The target was an Hpt domain-containing protein from Ferruginibacter sp.

Target sequence: MIIMEQRLFDLSLLEQIDDKGFIAEILVIYLQDTHRELEQMKRASDTGDTGTIYKTAHKLKGSTGMLQANKLCAILNQIEKIAKDGSETCQLHKLVLTALNEFAQLKTALELHLQKMLTAAPAI

Starting nanobody, numbered sequentially along the chain: QVQLQESGGGLVQAGGSLRLSCAASGSGFIMISTDWDRQAPGKQRELVATIGARGRTKYADSVKGRFTISRDNAKNTVYLQMNSLKPEDTAVYYCNARLLEQGLEIERYWGQGTQVTVSS

In silico complex, binder last:
Amino acid sequence: MIIMEQRLFDLSLLEQIDDKGFIAEILVIYLQDTHRELEQMKRASDTGDTGTIYKTAHKLKGSTGMLQANKLCAILNQIEKIAKDGSETCQLHKLVLTALNEFAQLKTALELHLQKMLTAAPAI
Amino acid sequence: QVQLQESGGGLVQAGGSLRLSCAASGSGFIMISTDWDRQAPGKQRELVATIGARGRTKYADSVKGRFTISRDNAKNTVYLQMNSLKPEDTAVYYCNARLLEQGLEIERYWGQGTQVTVSS
Repeated sequence: MIIMEQRLFDLSLLEQIDDKGFIAEILVIYLQDTHRELEQMKRASDTGDTGTIYKTAHKLKGSTGMLQANKLCAILNQIEKIAKDGSETCQLHKLVLTALNEFAQLKTALELHLQKMLTAAPAI
Repeated sequence: QVQLQESGGGLVQAGGSLRLSCAASGSGFIMISTDWDRQAPGKQRELVATIGARGRTKYADSVKGRFTISRDNAKNTVYLQMNSLKPEDTAVYYCNARLLEQGLEIERYWGQGTQVTVSS
């Protein structure tokens, strides 16, 4: 059995810009915003606020897609669909926790990438 | 610790030119954006030029067409080419930069300044 491990992210589109400072700033902003928004989504799932869950998942799908983080994008897409329907809200809490766990893995991988960028930067 | 050091200031006659440099020393950082400000005696500090993402530049109206900001990312250095200098350009020129450091936080750092004096 061959198991294909999917990348957690792919920065090839951003790296076409060839601006290390720009890429680094985008990644830092993404990490901070996504953490905050997922925590907001978790709180919204505790109170049944499916409108907030929908809007937040839609926004995070866009920004996560920019990084080609397909595993997290798939979870966010599922959350968005269920929140829009409003019919199976007990599943939303579990899916939001799954998104938080996947983001923790993505965050670790992106932080390692940022550290590599920092060690490759020349000092004057 | 990251240090920003300005250089290239001095005394020049009106109509002359100077090139200021702002060099970031140290290791383990990435420069995000850099500004040049100036402060003349008795006046408030004002923004002169900025260079940011994708090399985008912005200038104060008073220096447009005379000053050019540029950067060398490999050297972590930003330059301000100042042409057609006027006595009213006399000021201490400061660079400041937003840097990403090992804590993965973006912070703003200021240099100590370099004097530019333009005489008639």

All structures and binding outcomes here come from computation, and none was measured experimentally.

## Variant 1: CDR2

With G52R/R54N, predicted affinity decreased sharply. In the starting design, binder R54 lay against target I17 and F22 and formed a backbone hydrogen bond with target D19, while binder G52 made no lasting contact. The variant could not be placed reliably, so the role of each change was unclear. The starting design remained the baseline.

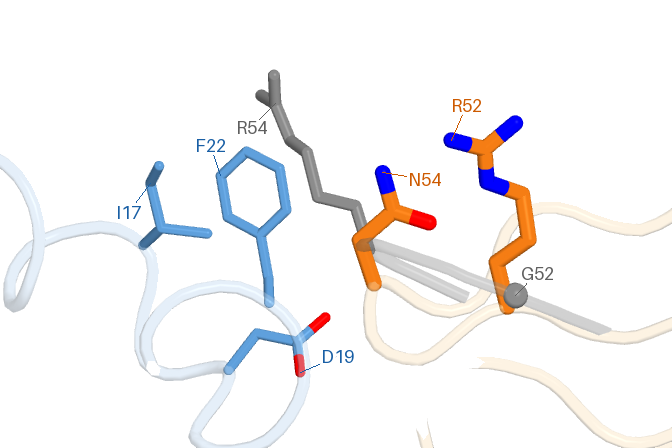
G52R/R54N overlaid on the baseline pose near target I17, D19 and F22, with old side chains gray, new ones orange and target residues blue. In every panel, a dashed line is a polar contact in that particular model; the description keeps to bonds found in a majority of the models.

## Variant 2: CDR1, CDR2 and CDR3

G26S/S27G/R54D/R98K was predicted to bind far worse and had no dependable pose. Binder positions 26 and 27 had made no stable contacts. R54D put a negative charge where the binder had met target D19, which may have caused repulsion. R98K kept the positive charge but shortened the side chain that had formed a salt bridge with target E25.

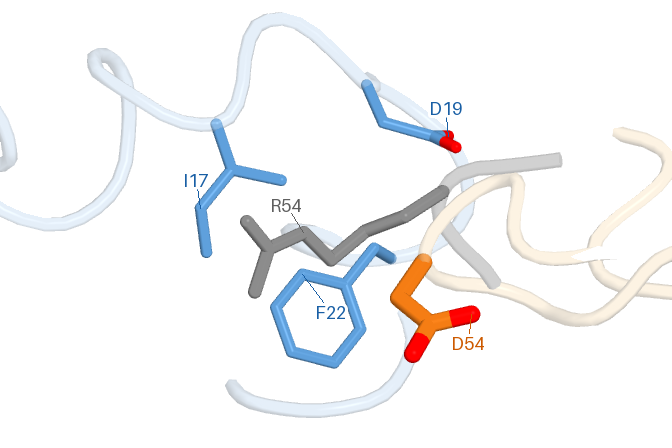
R54D with target I17, D19 and F22.

## Variant 3: Positions 30 and 104

I30F/L104D underperformed heavily in silico. Binder I30 in CDR1 had rested on target K20, M117 and L118, and binder L104 in CDR3 on target E111 and L114. No trustworthy pose emerged. A phenyl ring may have crowded the first site, while aspartate would have brought a negative charge beside target E111 and removed a nonpolar contact.

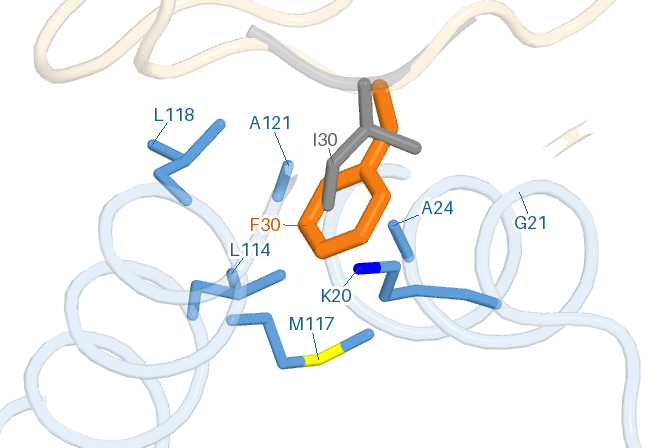
I30F overlaid on the baseline pose near target K20, M117 and L118.

## Variant 4: Positions 28 and 31

G28P/M31I gave a large increase in predicted affinity and became the baseline. Before and after these CDR1 changes, binder position 28 only grazed target L118, and position 31 only grazed target G21. Nearby, binder I30 gained packing against target A24, while binder L100 loosened from target V28 and L118.

These contacts did not readily explain the gain. Proline and beta-branched isoleucine both restrict the backbone, so they may have steadied the loop, but neither was tested alone.

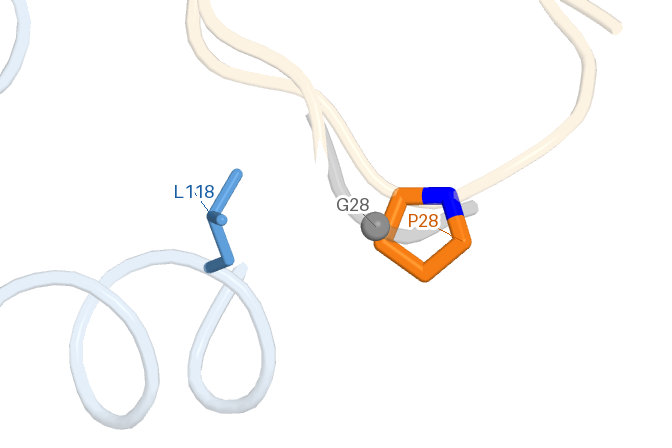
G28P beside target L118.

## Variant 5: Positions 29, 100 and 104

Predicted affinity fell steeply with F29I/L100I/L104S, and the variant had no reliable placement. Binder F29 and L100 had been only lightly engaged, whereas binder L104 had lain against target E111, L114 and Q115. Trading that leucine for a small polar serine was a plausible cost, though the other changes could have contributed.

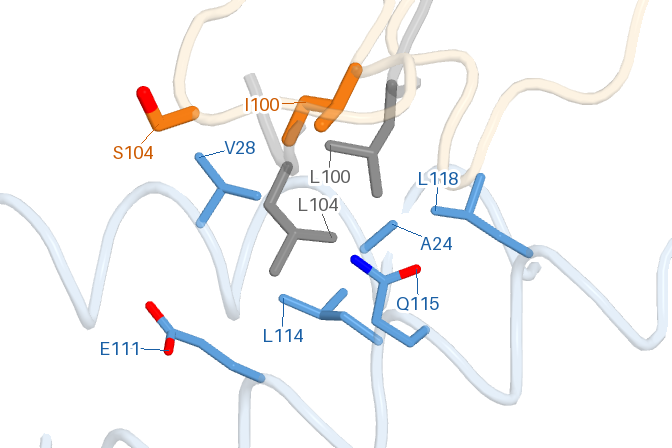
L100I/L104S overlaid on the baseline pose near target A24, V28, E111, L114 and Q115.

## Variant 6: Positions 29, 32 and 101

F29P/I32V/E101L was predicted to bind much worse than the baseline. Binder I32 had covered target G21 and E25, and the shorter valine held only E25. Binder positions 29 and 101 still just brushed target L118, and binder L100 regained its packing there. Such small differences hardly accounted for the drop, and a second proline may have distorted CDR1.

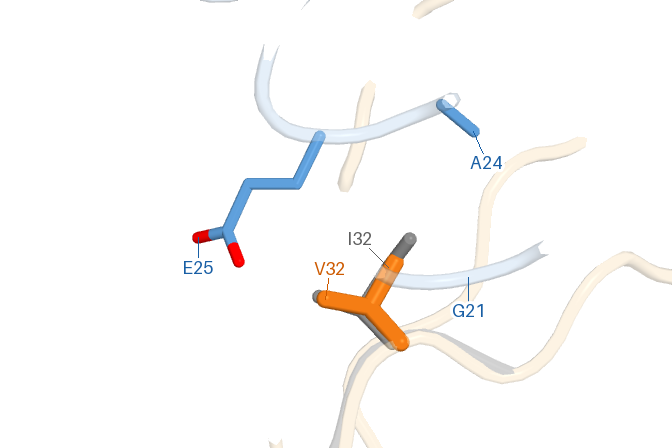
I32V with target G21, A24 and E25.

## Variant 7: CDR2

G52R/R54N, now made on the baseline carrying P28 and I31, underperformed by a wide margin in silico. Binder R52 formed a salt bridge with target D19, which the glycine had scarcely reached. Binder N54 rested on D19 too, but lacked the arginine's backbone hydrogen bond and its packing on target I17.

Binder R71, in the framework, lost its own salt bridge to D19, so one ion pair had replaced another. Binder A53 came away from target F22 and binder I30 from target K20. These losses apparently outweighed the gains, which included binder L100 settling on target V28.

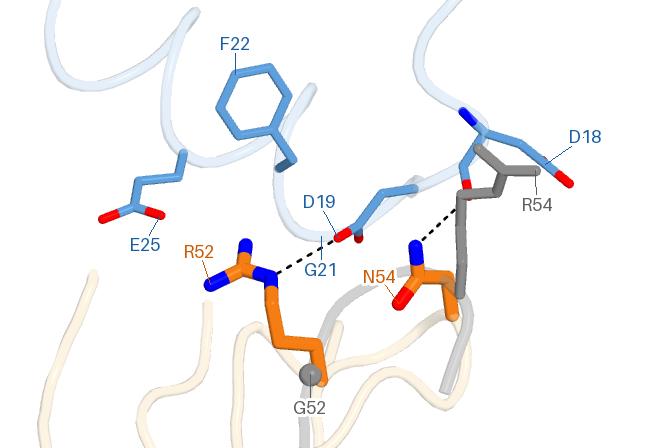
G52R/R54N near target D18, D19 and F22, with the old binder overlaid on the new pose.

## Variant 8: CDR2 and CDR3

G52R/R54N/L100I/Q102E was predicted to bind better and became the baseline. The pose shifted. Binder R52 paired with target D19, while binder N54 lay against D19 and hydrogen-bonded to the backbone of target D18. Binder I100 packed against target A24 and V28, where leucine had made only glancing contact. Binder E102 lost the backbone hydrogen bond to target Q115 and merely skimmed target L118.

The target's tail also joined in: binder I31 met target A123 and I124, and the binder's framework A24 met I124. Contacts with target K20, G21 and F22 were lost. Since the CDR2 pair had lowered predicted affinity on the same baseline, adding L100I/Q102E reversed the outcome, although the share of each change was unknown.

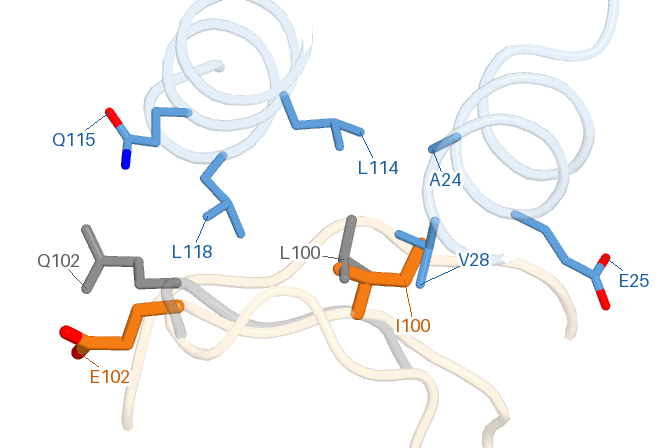
L100I/Q102E with target A24, V28, Q115 and L118.

## Variant 9: CDR1 and CDR3

With I31V/I32L/I100P/I106L, predicted affinity decreased greatly and no credible pose was found. Binder I31 had contacted the target's tail, I32 target E25, I100 target A24 and V28, and I106 target E25, V28 and I29. All the replacements were nonpolar, which suggested that shape mattered as well as hydrophobicity. Proline could also have bent CDR3.

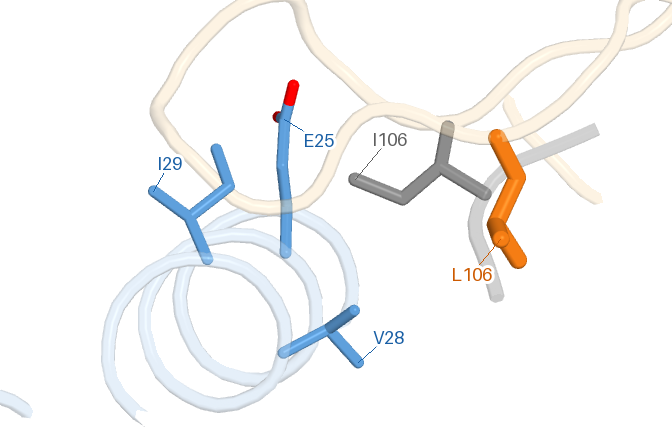
I106L overlaid on the baseline pose near target E25, V28 and I29.

## Variant 10: Positions 32, 34 and 106

I32L/T34R/I106S fared far worse in silico, leaving the pose uncertain. Binder T34 had packed against target I124 and hydrogen-bonded to its backbone, and a long arginine may not have fitted there. Serine at binder position 106 offered little to cover target V28 and I29, while I32L reshaped the side chain facing target E25.

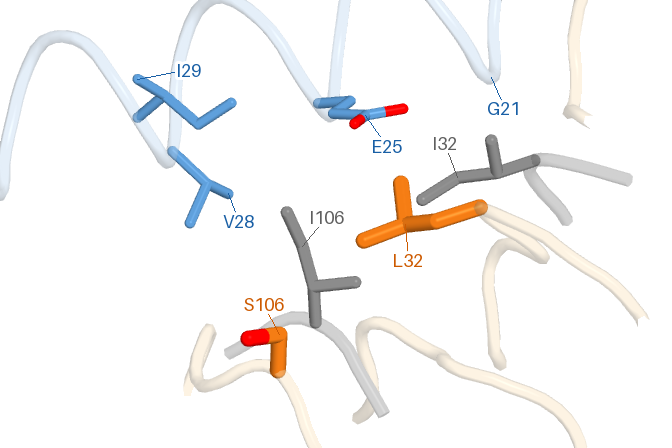
I32L/I106S with target G21, E25, V28 and I29.

## Variant 11: Positions 30, 31, 98 and 100

I30H/I31M/R98H/I100F was predicted to bind far worse, with no convincing pose. Binder I30 had sat on target A24, M117 and L118, a nonpolar patch probably ill suited to histidine. At binder position 98, a short and mostly neutral histidine was unlikely to keep the salt bridge to target E25. Methionine and phenylalanine also altered the shapes facing the target's tail and V28, so no single cause could be assigned.

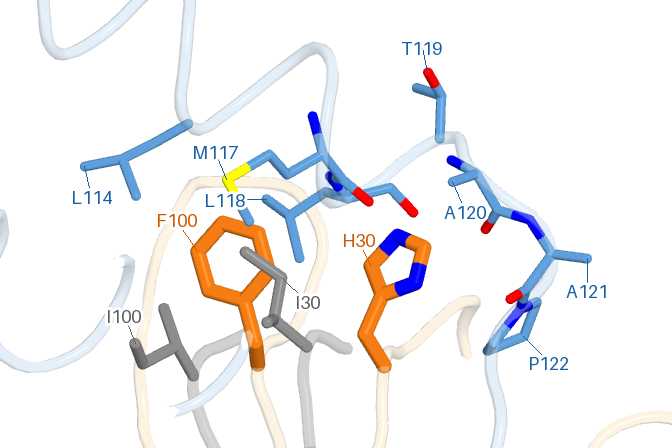
I30H/I100F overlaid on the baseline pose near target L114, M117 and L118.

## Variant 12: Positions 52 and 100

R52H/I100T caused a large decrease in predicted affinity. Binder H52 scarcely reached target D19, and the salt bridge disappeared. Binder T100 kept contact with target V28 but lost target A24, consistent with a smaller, more polar side chain.

Elsewhere, binder R71 lost a hydrogen bond to the backbone of target I124, and binder L104 left target L114. A new backbone hydrogen bond from L104 to target Q32, and renewed packing of binder I32 on target G21, evidently did not compensate.

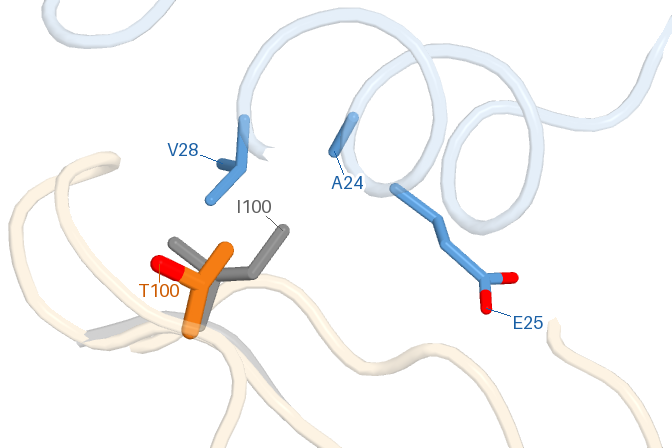
I100T with target A24, E25 and V28.

## Variant 13: Positions 34, 52 and 98

T34Y/R52A/R98Q underperformed severely in silico and could not be positioned with confidence. It removed the binder arginines that had paired with target D19 and E25, probably weakening the attraction to this acidic surface. A bulky tyrosine also replaced the compact threonine beside target I124.

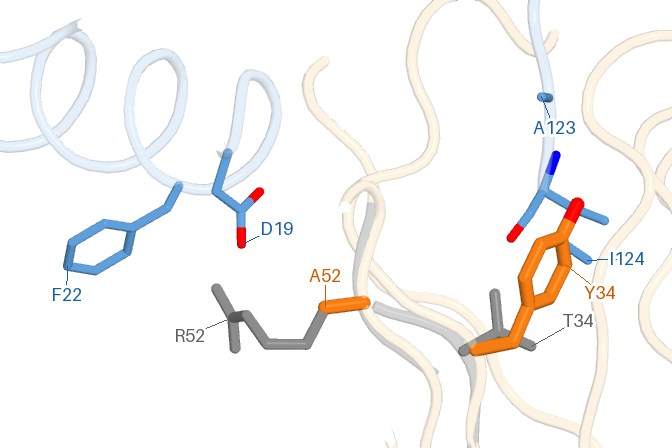
T34Y/R52A overlaid on the baseline pose near target D19, F22, A123 and I124.

## Variant 14: CDR3

Predicted affinity increased with E101D/G103H/E107R, which became the baseline. Binder D101, like the glutamate before it, only brushed target L118, and binder positions 103 and 107 stayed out of regular contact. Binder L104 gained packing on target L118, while binder I106 lost target E25. The benefit may have been indirect, through loop shape or a less negative charge near an acidic target.

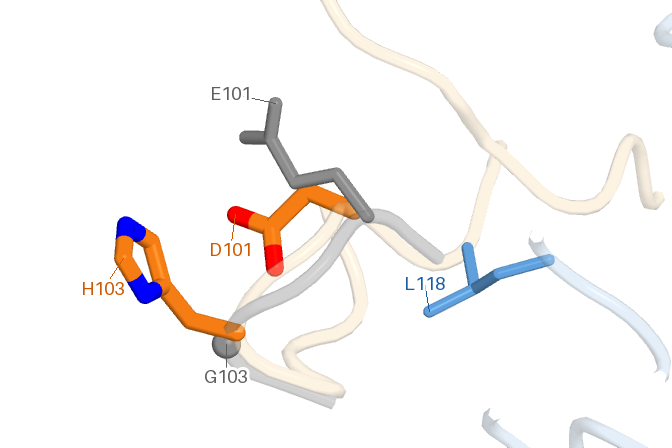
E101D/G103H near target L118.

## Variant 15: Positions 29, 31 and 104

F29M/I31D/L104R was predicted to bind much worse, and no reliable pose was obtained. Binder F29 and I31 had both packed against target A123 and I124, and binder L104 against target E111, L114 and L118. Aspartate and arginine would have put charges into largely nonpolar contacts, while methionine lacked the ring of F29.

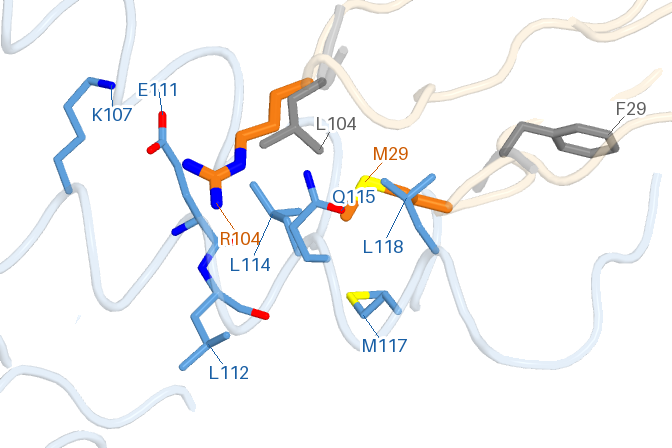
F29M/L104R overlaid on the baseline pose near target E111, L114 and L118.

## What the predictions favored

The best design was variant 14, which carried G28P/M31I/G52R/R54N/L100I/E101D/Q102E/G103H/E107R. It had a confidently modelled interface and was predicted to bind far better than the starting nanobody.

Final sequence: QVQLQESGGGLVQAGGSLRLSCAASGSPFIIISTDWDRQAPGKQRELVATIRANGRTKYADSVKGRFTISRDNAKNTVYLQMNSLKPEDTAVYYCNARLIDEHLEIRRYWGQGTQVTVSS

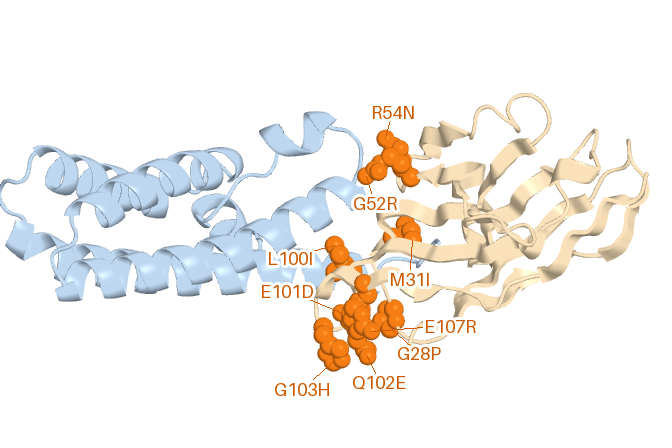
The final complex, with the target pale blue, the binder pale orange and side chains that differ from the start as orange spheres.

The predictions favored aliphatic side chains against the target's helices: binder I30 on target A24, M117 and L118, I32 on E25, I100 on A24 and V28, I106 on V28 and I29, and L104 on E111, L114 and L118. Binder arginines at 52 and 98 complemented target D19 and E25. Binder N54 and E105 added hydrogen bonds to the target's D18 backbone and to its Q32, and proline at binder position 28 may have supported CDR1.

Binder F29 and I31 gripped the target's tail at A123 and I124, helped by the framework and by hydrogen bonds from binder T34, R71 and N76 to the I124 backbone. That residue ended the sequence shown, so this grip could differ if the natural chain continues.

The predictions disfavored variants with charged or small polar residues at the nonpolar sites, bulky residues at binder positions 30 and 34, or replacements for R52 or R98. Because changes always came in groups, these were tendencies, and the CDR2 pair was favored only in company with L100I/Q102E.